Nanobody substitutions against a Pseudonocardiaceae anti-sigma factor antagonist

The starting design was a nanobody modelled against a largely helical face of its target, an anti-sigma factor antagonist from Pseudonocardiaceae.

Target sequence: MTTATIDAENDGGHVLLRISGEIDLANASVVQDQIFTAIDNDAVRVSIDLTDVTYLDSSGLRVLFTLAGRLKVLQMELDLVVAPVSPVRRVLEMSGFEPLAAVREG

Starting nanobody: EVQLVESGGGLVQPGGSLRLSCAASDYIGDFLFLGWYRQAPGKGREFVAAIILEIFIVYADSVKGRFTISRDNSKNTVYLQMNSLRAEDTAVYYCAAVRLGPRPRRYWGQGTQVTVSS

Computed backbone of the complex, before any changes:
Amino acid sequence: MTTATIDAENDGGHVLLRISGEIDLANASVVQDQIFTAIDNDAVRVSIDLTDVTYLDSSGLRVLFTLAGRLKVLQMELDLVVAPVSPVRRVLEMSGFEPLAAVREG
Amino acid sequence: EVQLVESGGGLVQPGGSLRLSCAASDYIGDFLFLGWYRQAPGKGREFVAAIILEIFIVYADSVKGRFTISRDNSKNTVYLQMNSLRAEDTAVYYCAAVRLGPRPRRYWGQGTQVTVSS
């Protein structure tokens, strides 16, 4: 069973979401709902820490692209944190995600 | 291996329009990334527009509202309609594609020159 854990912190309009585990078709919609539930309407900046995500397929990418699009409409900043050497970093680079959010190393 | 061939570049006056085409040697309907980059003289290659995961359309801020990306899967072709062209749009435009698989790979075309000049 594909599982992912999301820990949220909110500090003065800056929301940090730390995600660990795997994201694929089996859990992508649940992960998406958890992410959006954690982001208050008055947030200014959202950081998604993916350093402990061990697997991310096209379903997980769709969650990230959907998040980026919604945050842009809400005028919120988005950045992603990835491990320097990881399959997730490669998938993000190949997908062309870089125009949508800053991607930095954790 | 996927081959990409761009066409439709040329010389155009400011305010004018061009339509770029990128013909692929393989079916494009399920590419992870299908889009356009450009490179002006003396600058690095910069993102212009893409269709991602078949449904997400993304534009660079500098072209939003002026450029439109589209595709015709039956012709294995992606298009870039460029309107209201400006001198700063002068560049070589490159088609790019990515297909996910056991060894995901980015493919590039050879480029087509777009020059916006009076």
């Amino acid at each position: 069973m594909t599982t992912a854990t999301i820990d949220a912190e909110n500090d003065g309009g800056h929301v940090l979401l730390r995600i660990s585990g795997e994201i694929d078709l089996a859990n992508a919609s649940v992960v998406q709902d958890q992410i959006f539930t954690a982001i208050d309407n008055d947030a200014v900046r959202v950081s998604i820490d993916l350093t402990d995500v061990t697997y991310l397929d096209s379903s997980g990418l769709r969650v990230l692209f959907t998040l980026a699009g919604r945050l842009k409409v809400l005028q919120m900043e988005l950045d992603l944190v990835v491990a320097p050497v990881s399959p997730v970093r490669r998938v993000l680079e190949m997908s062309g995600f870089e125009p949508l959010a800053a991607v930095r190393e954790g | 291996e996927v081959q990409l061939v761009e066409s439709g570049g040329g010389l155009v006056q400011p305010g004018g329009s061009l339509r770029l085409s990128c013909a692929a040697s393989d079916y494009i309907g399920d590419f992870l990334f299908l889009g356009w980059y450009r490179q002006a003289p003396g600058k690095g290659r910069e993102f212009v527009a893409a269709i991602i995961l078949e449904i997400f359309i993304v534009y660079a801020d500098s072209v939003k509202g002026r450029f439109t990306i589209s595709r015709d899967n039956s012709k294995n072709t992606v298009y870039l309609q460029m309107n209201s062209l400006r001198a700063e749009d002068t560049a070589v435009y490159y088609c790019a594609a990515v297909r996910l698989g056991p060894r995901p790979r980015r493919y590039w075309g050879q480029g087509t020159q777009v020059t916006v000049s009076s």

All structures and binding effects described here were computed, not measured. Numbering runs sequentially along each chain, without an antibody scheme.

The binder's CDR2 gathered Ile52, Leu53 and Phe56 around target Phe65, while its Val58 met target Leu100. In CDR1, Leu32 lay against target Leu61 and Ser95, and Phe33 against target Gly96. In CDR3, Val98 and Pro104 touched target Met94, and Arg106 hydrogen-bonded to the backbone of target Glu93. From the framework, Phe47 rested on target Pro99, and Lys64 sat near the similarly charged target Lys72. Each trial altered the parent sequence, meaning the best binder so far, and was compared with it.

Trial 1. With leucine 32 changed to isoleucine, predicted target binding was preserved. The binder shifted, and this CDR1 side chain exchanged target Leu61 and Ser95 for Arg62 and Phe65. One set of packing contacts apparently replaced another of similar worth, and the parent sequence stayed.

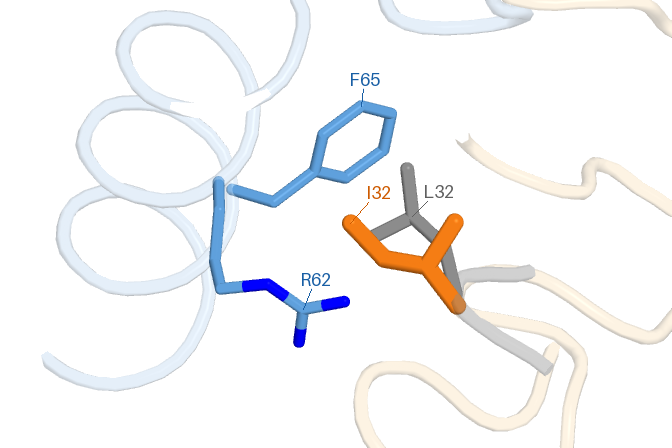
Leucine 32 to isoleucine near target Arg62 and Phe65, with the old binder laid onto the new pose, the old side chain gray, the new one orange and target residues blue. Throughout, dashed lines are the polar contacts of just the one model drawn; the text counts only contacts that most of the models share.

Trial 2. If tested, valine 98 to phenylalanine should come out level with the parent sequence. The larger CDR3 side chain reached beyond target Met94 to Leu61 and Ser95. However, the pose moved and binder Phe56 left target Phe65, so gains and losses may have cancelled. The substitution was not kept.

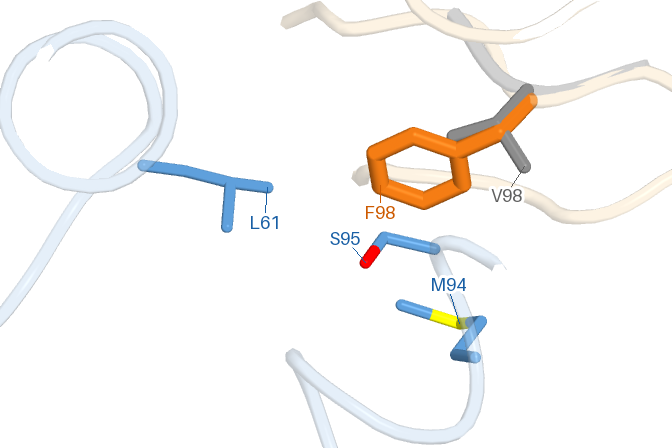
Valine 98 to phenylalanine with target Leu61, Met94 and Ser95, the old binder superposed on the new pose.

Trial 3. One would expect the arginine 105 to isoleucine variant to bind more tightly than the parent sequence. Both side chains only grazed target Met94, so contacts at this CDR3 position did not explain the gain. The effect may have been indirect, since binder Ile52 now met target Gly96 and binder Val58 met target Pro99. This became the parent sequence.

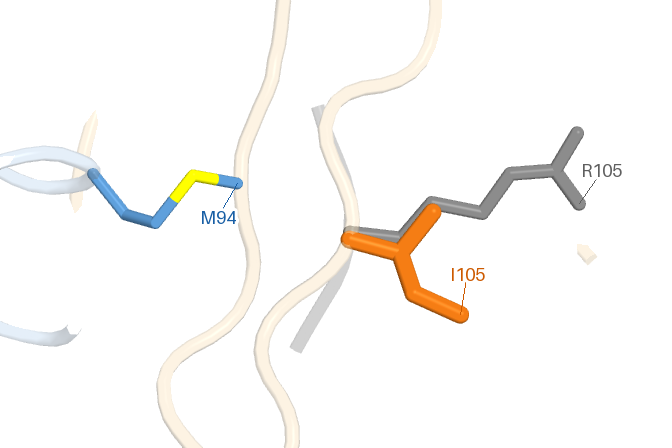
Arginine 105 to isoleucine beside target Met94.

Trial 4. The computed effect of phenylalanine 56 to tyrosine was unfavorable for binding. The CDR2 ring kept target Phe65 but lost Arg62, and binder Val58 came off target Pro99. The added hydroxyl may have fitted poorly here, despite a new hydrogen bond from binder Arg106 to the backbone of target Met94. Phenylalanine was retained.

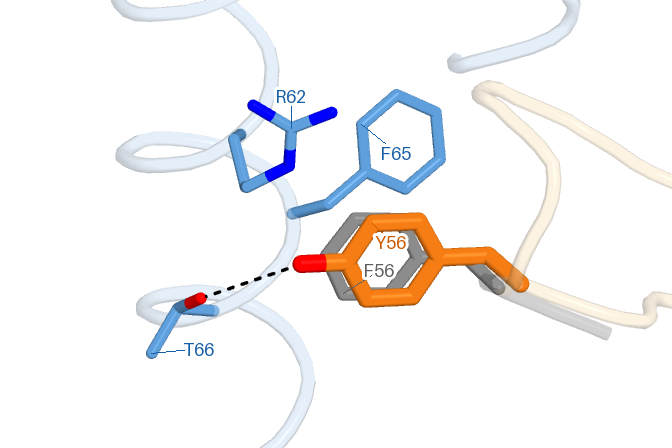
Phenylalanine 56 to tyrosine with target Arg62, Phe65 and Thr66.

Trial 5. With glycine 101 changed to arginine, predicted binding was enhanced. The CDR3 glycine had made no lasting contact, whereas arginine brushed target Asp57, and neighboring binder Leu100 gained contact with that aspartate. Opposite charges or a less flexible loop could have helped, although no salt bridge was seen. Arg101 joined Ile105 in the parent sequence.

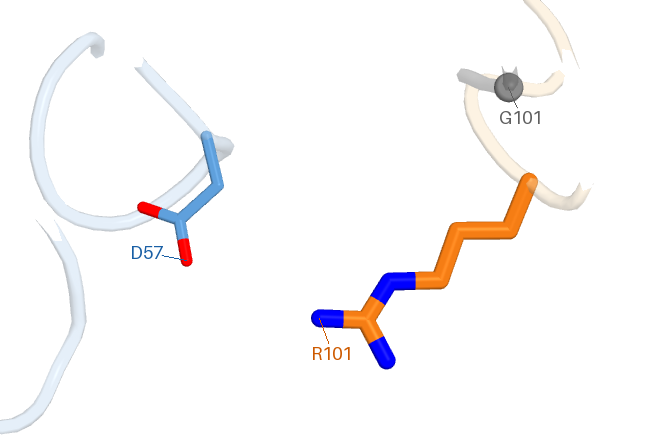
Glycine 101 to arginine near target Asp57.

Trial 6. If tested together, phenylalanine 33 to tyrosine, leucine 100 to asparagine and arginine 101 to phenylalanine should fall far behind the parent sequence. Previously, binder Phe33 had touched target Gly96, binder Leu100 had covered target Asp57, Ser58 and Val91, and binder Arg101 had skimmed target Asp57. The variant could not be placed reliably and was dropped. Losing the leucine's nonpolar packing was a plausible cause, but no substitution was isolated.

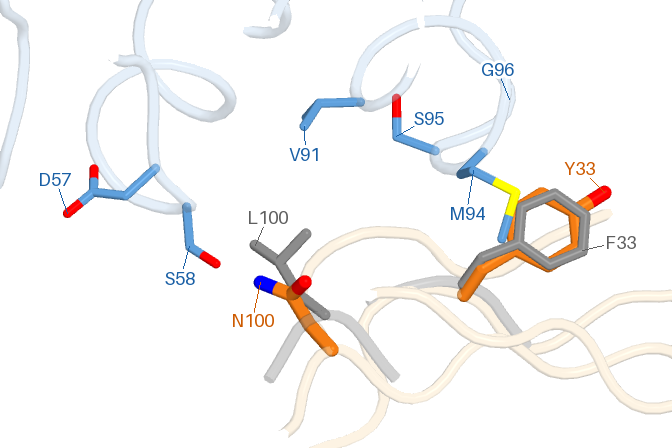
Leucine 100 to asparagine and phenylalanine 33 to tyrosine, with target Asp57, Ser58, Val91, Met94, Ser95 and Gly96.

Trial 7. One would expect valine 58 to phenylalanine to weaken binding relative to the parent sequence. The CDR2 side chain kept target Leu100 but traded Pro99 for Phe65, and binder Phe47 also lost target Pro99. In this pose, the ring seemed to disturb existing packing more than it added. Valine stayed.

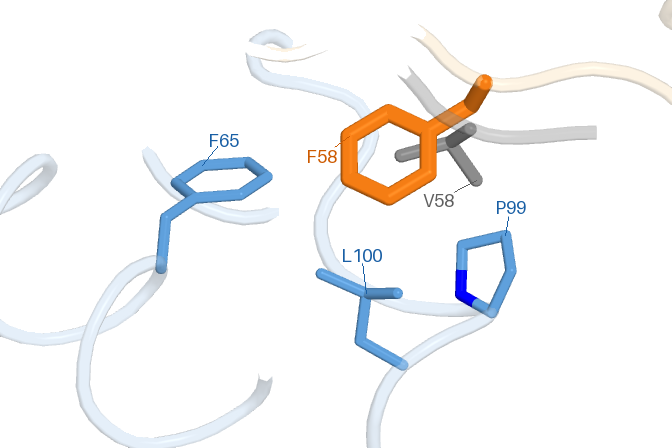
Valine 58 to phenylalanine with target Phe65, Pro99 and Leu100.

Trial 8. The combined effect of leucine 53 to valine, leucine 100 to lysine and arginine 106 to alanine was computed to be strongly unfavorable. Binder Leu53 had packed against target Ser58, Leu61, Arg62 and Phe65, with a backbone hydrogen bond to Arg62. Binder Leu100 had covered target Asp57, Ser58 and Val91, and binder Arg106 had lain on target Met94. No dependable pose emerged, and the variant was discarded. Shortening two contacting side chains and putting a charge on a third could each have contributed.

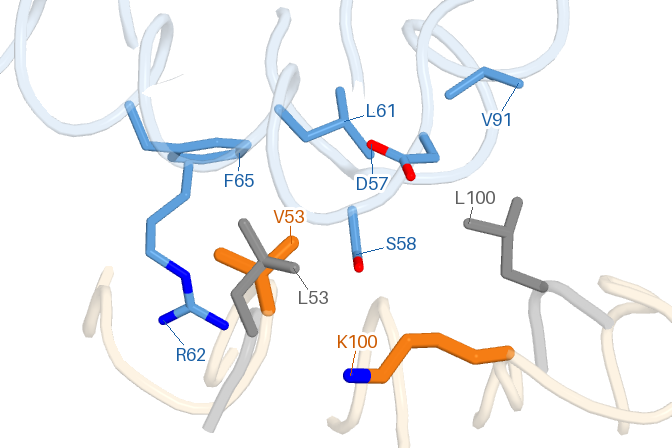
Leucine 53 to valine and leucine 100 to lysine, laid onto the earlier pose, with target Asp57, Ser58, Leu61, Arg62, Phe65 and Val91.

Trial 9. With phenylalanine 56 changed to tyrosine, now alongside Arg101, predicted binding was diminished. Phenylalanine had packed against target Arg62, Phe65 and Thr66. Tyrosine kept Phe65 and hydrogen-bonded to Thr66, but again lost Arg62, while binder Leu100 left target Asp57. The new bond apparently did not repay the lost packing, and the parent sequence stood.

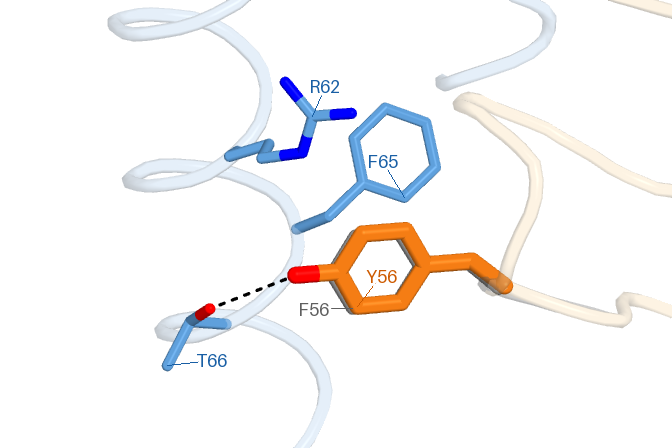
Phenylalanine 56 to tyrosine beside target Arg62, Phe65 and Thr66.

Trial 10. A variant combining leucine 32 to isoleucine, phenylalanine 56 to lysine and arginine 101 to serine should trail the parent sequence if tested. Binder Ile32 lost target Leu61, binder Lys56 held only target Phe65, and binder Ser101 made no stable contact. Packing on target Gly96, Pro99 and Leu100 also thinned. The loss could not be assigned to one substitution, and none was kept.

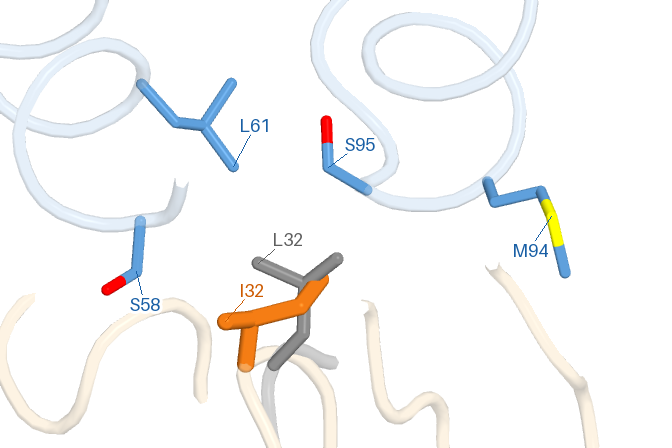
Leucine 32 to isoleucine with target Ser58, Leu61, Met94 and Ser95.

Trial 11. One would expect phenylalanine 56 to tyrosine, valine 58 to phenylalanine and proline 104 to leucine together to bind far more tightly than the parent sequence. The binder settled into a different pose. Its residue 56 moved along the target helix from Arg62, Phe65 and Thr66 to Gly69, Arg70 and Val73. Its Phe58 left target Pro99, kept target Leu100 and added Ala68, Gly69 and Lys72. Its Leu104 gave up proline's backbone hydrogen bond to target Arg90 but spread across target Leu61, Met94 and Ser95.

Small residues such as target Ala68 and Gly69 leave room for rings to lie close to a helix, which may explain the fit. Each aromatic substitution had been unfavorable alone, so their value apparently depended on the combination and its pose. Leu104 was never tried alone. All three entered the parent sequence.

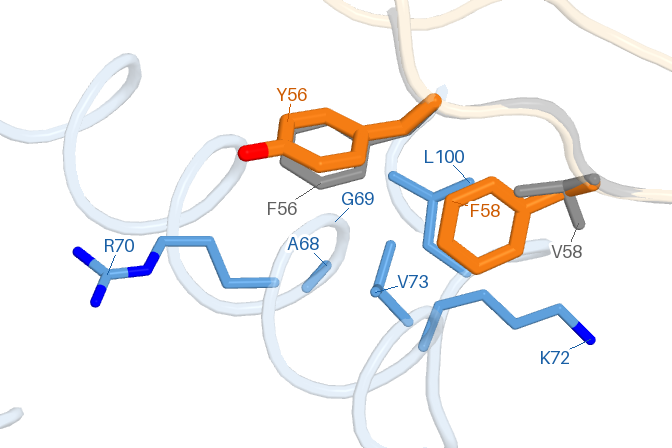
Valine 58 to phenylalanine and phenylalanine 56 to tyrosine, with target Ala68, Gly69, Arg70, Lys72, Val73 and Leu100, the old binder laid onto the new pose.

Trial 12. The computed effect of leucine 32 to isoleucine was neutral for binding. The side chain kept target Phe65 and swapped Leu61 for Arg62, while binder Phe33 also reached target Phe65. As in the first trial, either aliphatic shape seemed adequate. Leucine stayed.

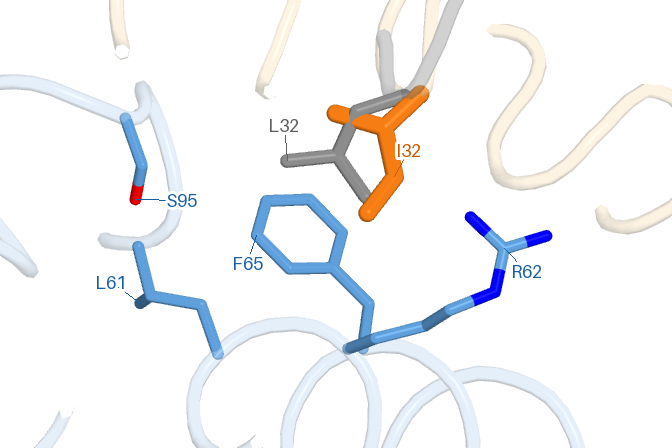
Leucine 32 to isoleucine with target Leu61, Arg62, Phe65 and Ser95.

Trial 13. With leucine 104 changed to valine, predicted binding was preserved. The shorter side chain kept target Leu61, released Met94 and Ser95, and picked up Ser58. This suggested that leucine's full reach was dispensable, but the parent sequence was retained.

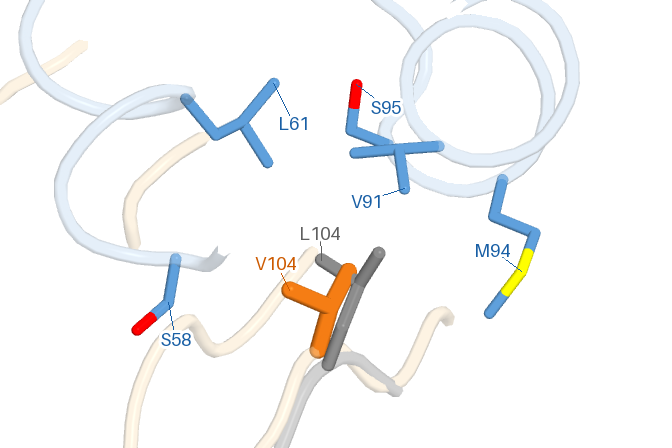
Leucine 104 to valine with target Ser58, Leu61, Val91, Met94 and Ser95.

Trial 14. If tested, phenylalanine 58 to tyrosine should finish behind the parent sequence. The ring still lay on target Lys72 and Leu100, but its packing on target Ala68 and Gly69 gave way to hydrogen bonds with their backbone. Binder Leu32 also lost target Leu61. Close nonpolar contact seemed worth more here than the new bonds, and phenylalanine remained.

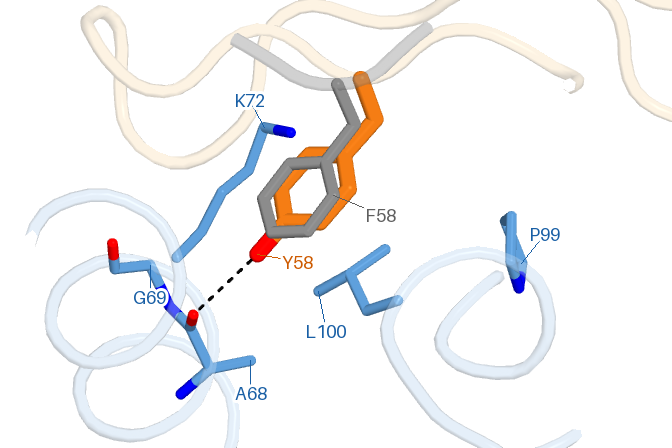
Phenylalanine 58 to tyrosine with target Ala68, Gly69, Lys72, Pro99 and Leu100.

Trial 15. One would expect the tyrosine 56 to serine variant to bind far more weakly than the parent sequence. Tyrosine had covered target Gly69, Arg70 and Val73, whereas serine scarcely reached Gly69. Since serine also has a hydroxyl, this single substitution pointed to the ring's bulk and reach as important in this pose. It was rejected.

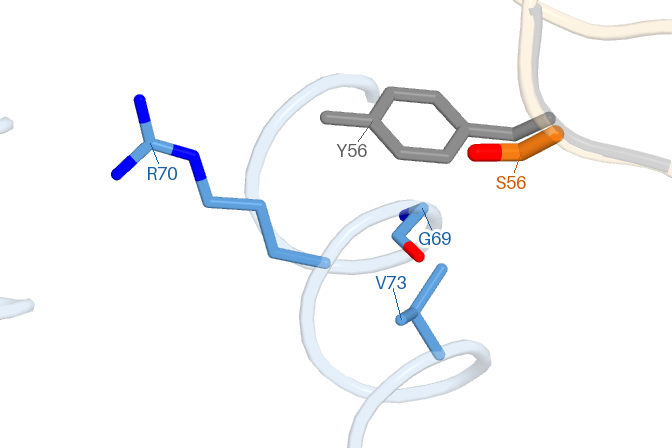
Tyrosine 56 to serine with target Gly69, Arg70 and Val73.

Trial 16. The joint effect of leucine 32 to threonine, tyrosine 56 to leucine and phenylalanine 58 to leucine was predicted to be strongly unfavorable. Binder Thr32 lost target Leu61, and binder Leu56 retained only target Gly69. Binder Leu58 gained target Pro99 but left Ala68 and Gly69. Leucines seemed unable to cover the helix as the rings had, although the threonine may have shared responsibility. The parent sequence stood.

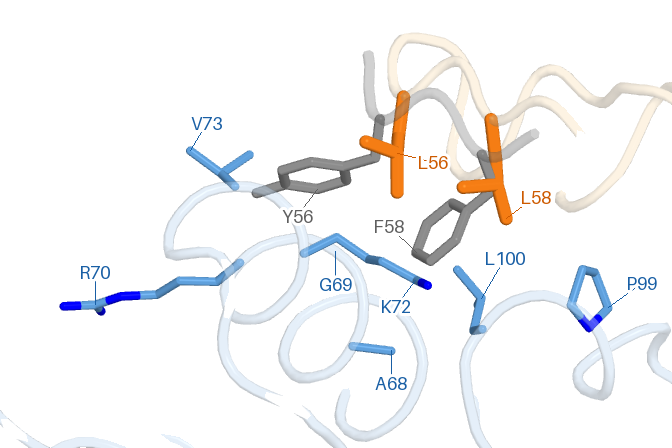
Phenylalanine 58 to leucine and tyrosine 56 to leucine, with target Ala68, Gly69, Arg70, Lys72, Val73, Pro99 and Leu100.

The best design overall came from trial 11 and carried Tyr56, Phe58, Arg101, Leu104 and Ile105. Its interface was modelled with confidence, and it was predicted to bind far better than the starting design.

Final nanobody: EVQLVESGGGLVQPGGSLRLSCAASDYIGDFLFLGWYRQAPGKGREFVAAIILEIYIFYADSVKGRFTISRDNSKNTVYLQMNSLRAEDTAVYYCAAVRLRPRLIRYWGQGTQVTVSS

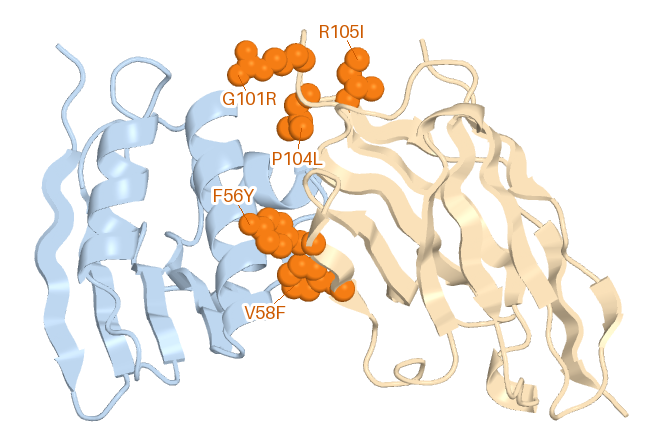
The whole final complex, with the target pale blue, the binder pale orange and side chains differing from the start as orange spheres.

For this target, the predictions favored broad, mostly nonpolar coverage of the helix running from Ser58 to Val73. In the final pose, that meant a large ring at binder position 56 over target Gly69, Arg70 and Val73, and phenylalanine at binder position 58 between target Ala68, Gly69, Lys72 and Leu100. Binder Ile52 and Leu53 covered target Phe65. Near target Leu61, leucine or isoleucine served at binder position 32, and leucine or valine at 104. Binder Ile105 and Arg101 had each improved predicted binding despite little direct contact.

The predictions disfavored shrinking binder Tyr56, adding a hydroxyl to binder Phe58, or introducing either ring alone in the earlier pose. Polar replacements for binder Leu100 also looked risky, though they were only tried alongside other substitutions. At binder positions 56 and 58, hydrogen bonds gained at the expense of packing brought no predicted benefit.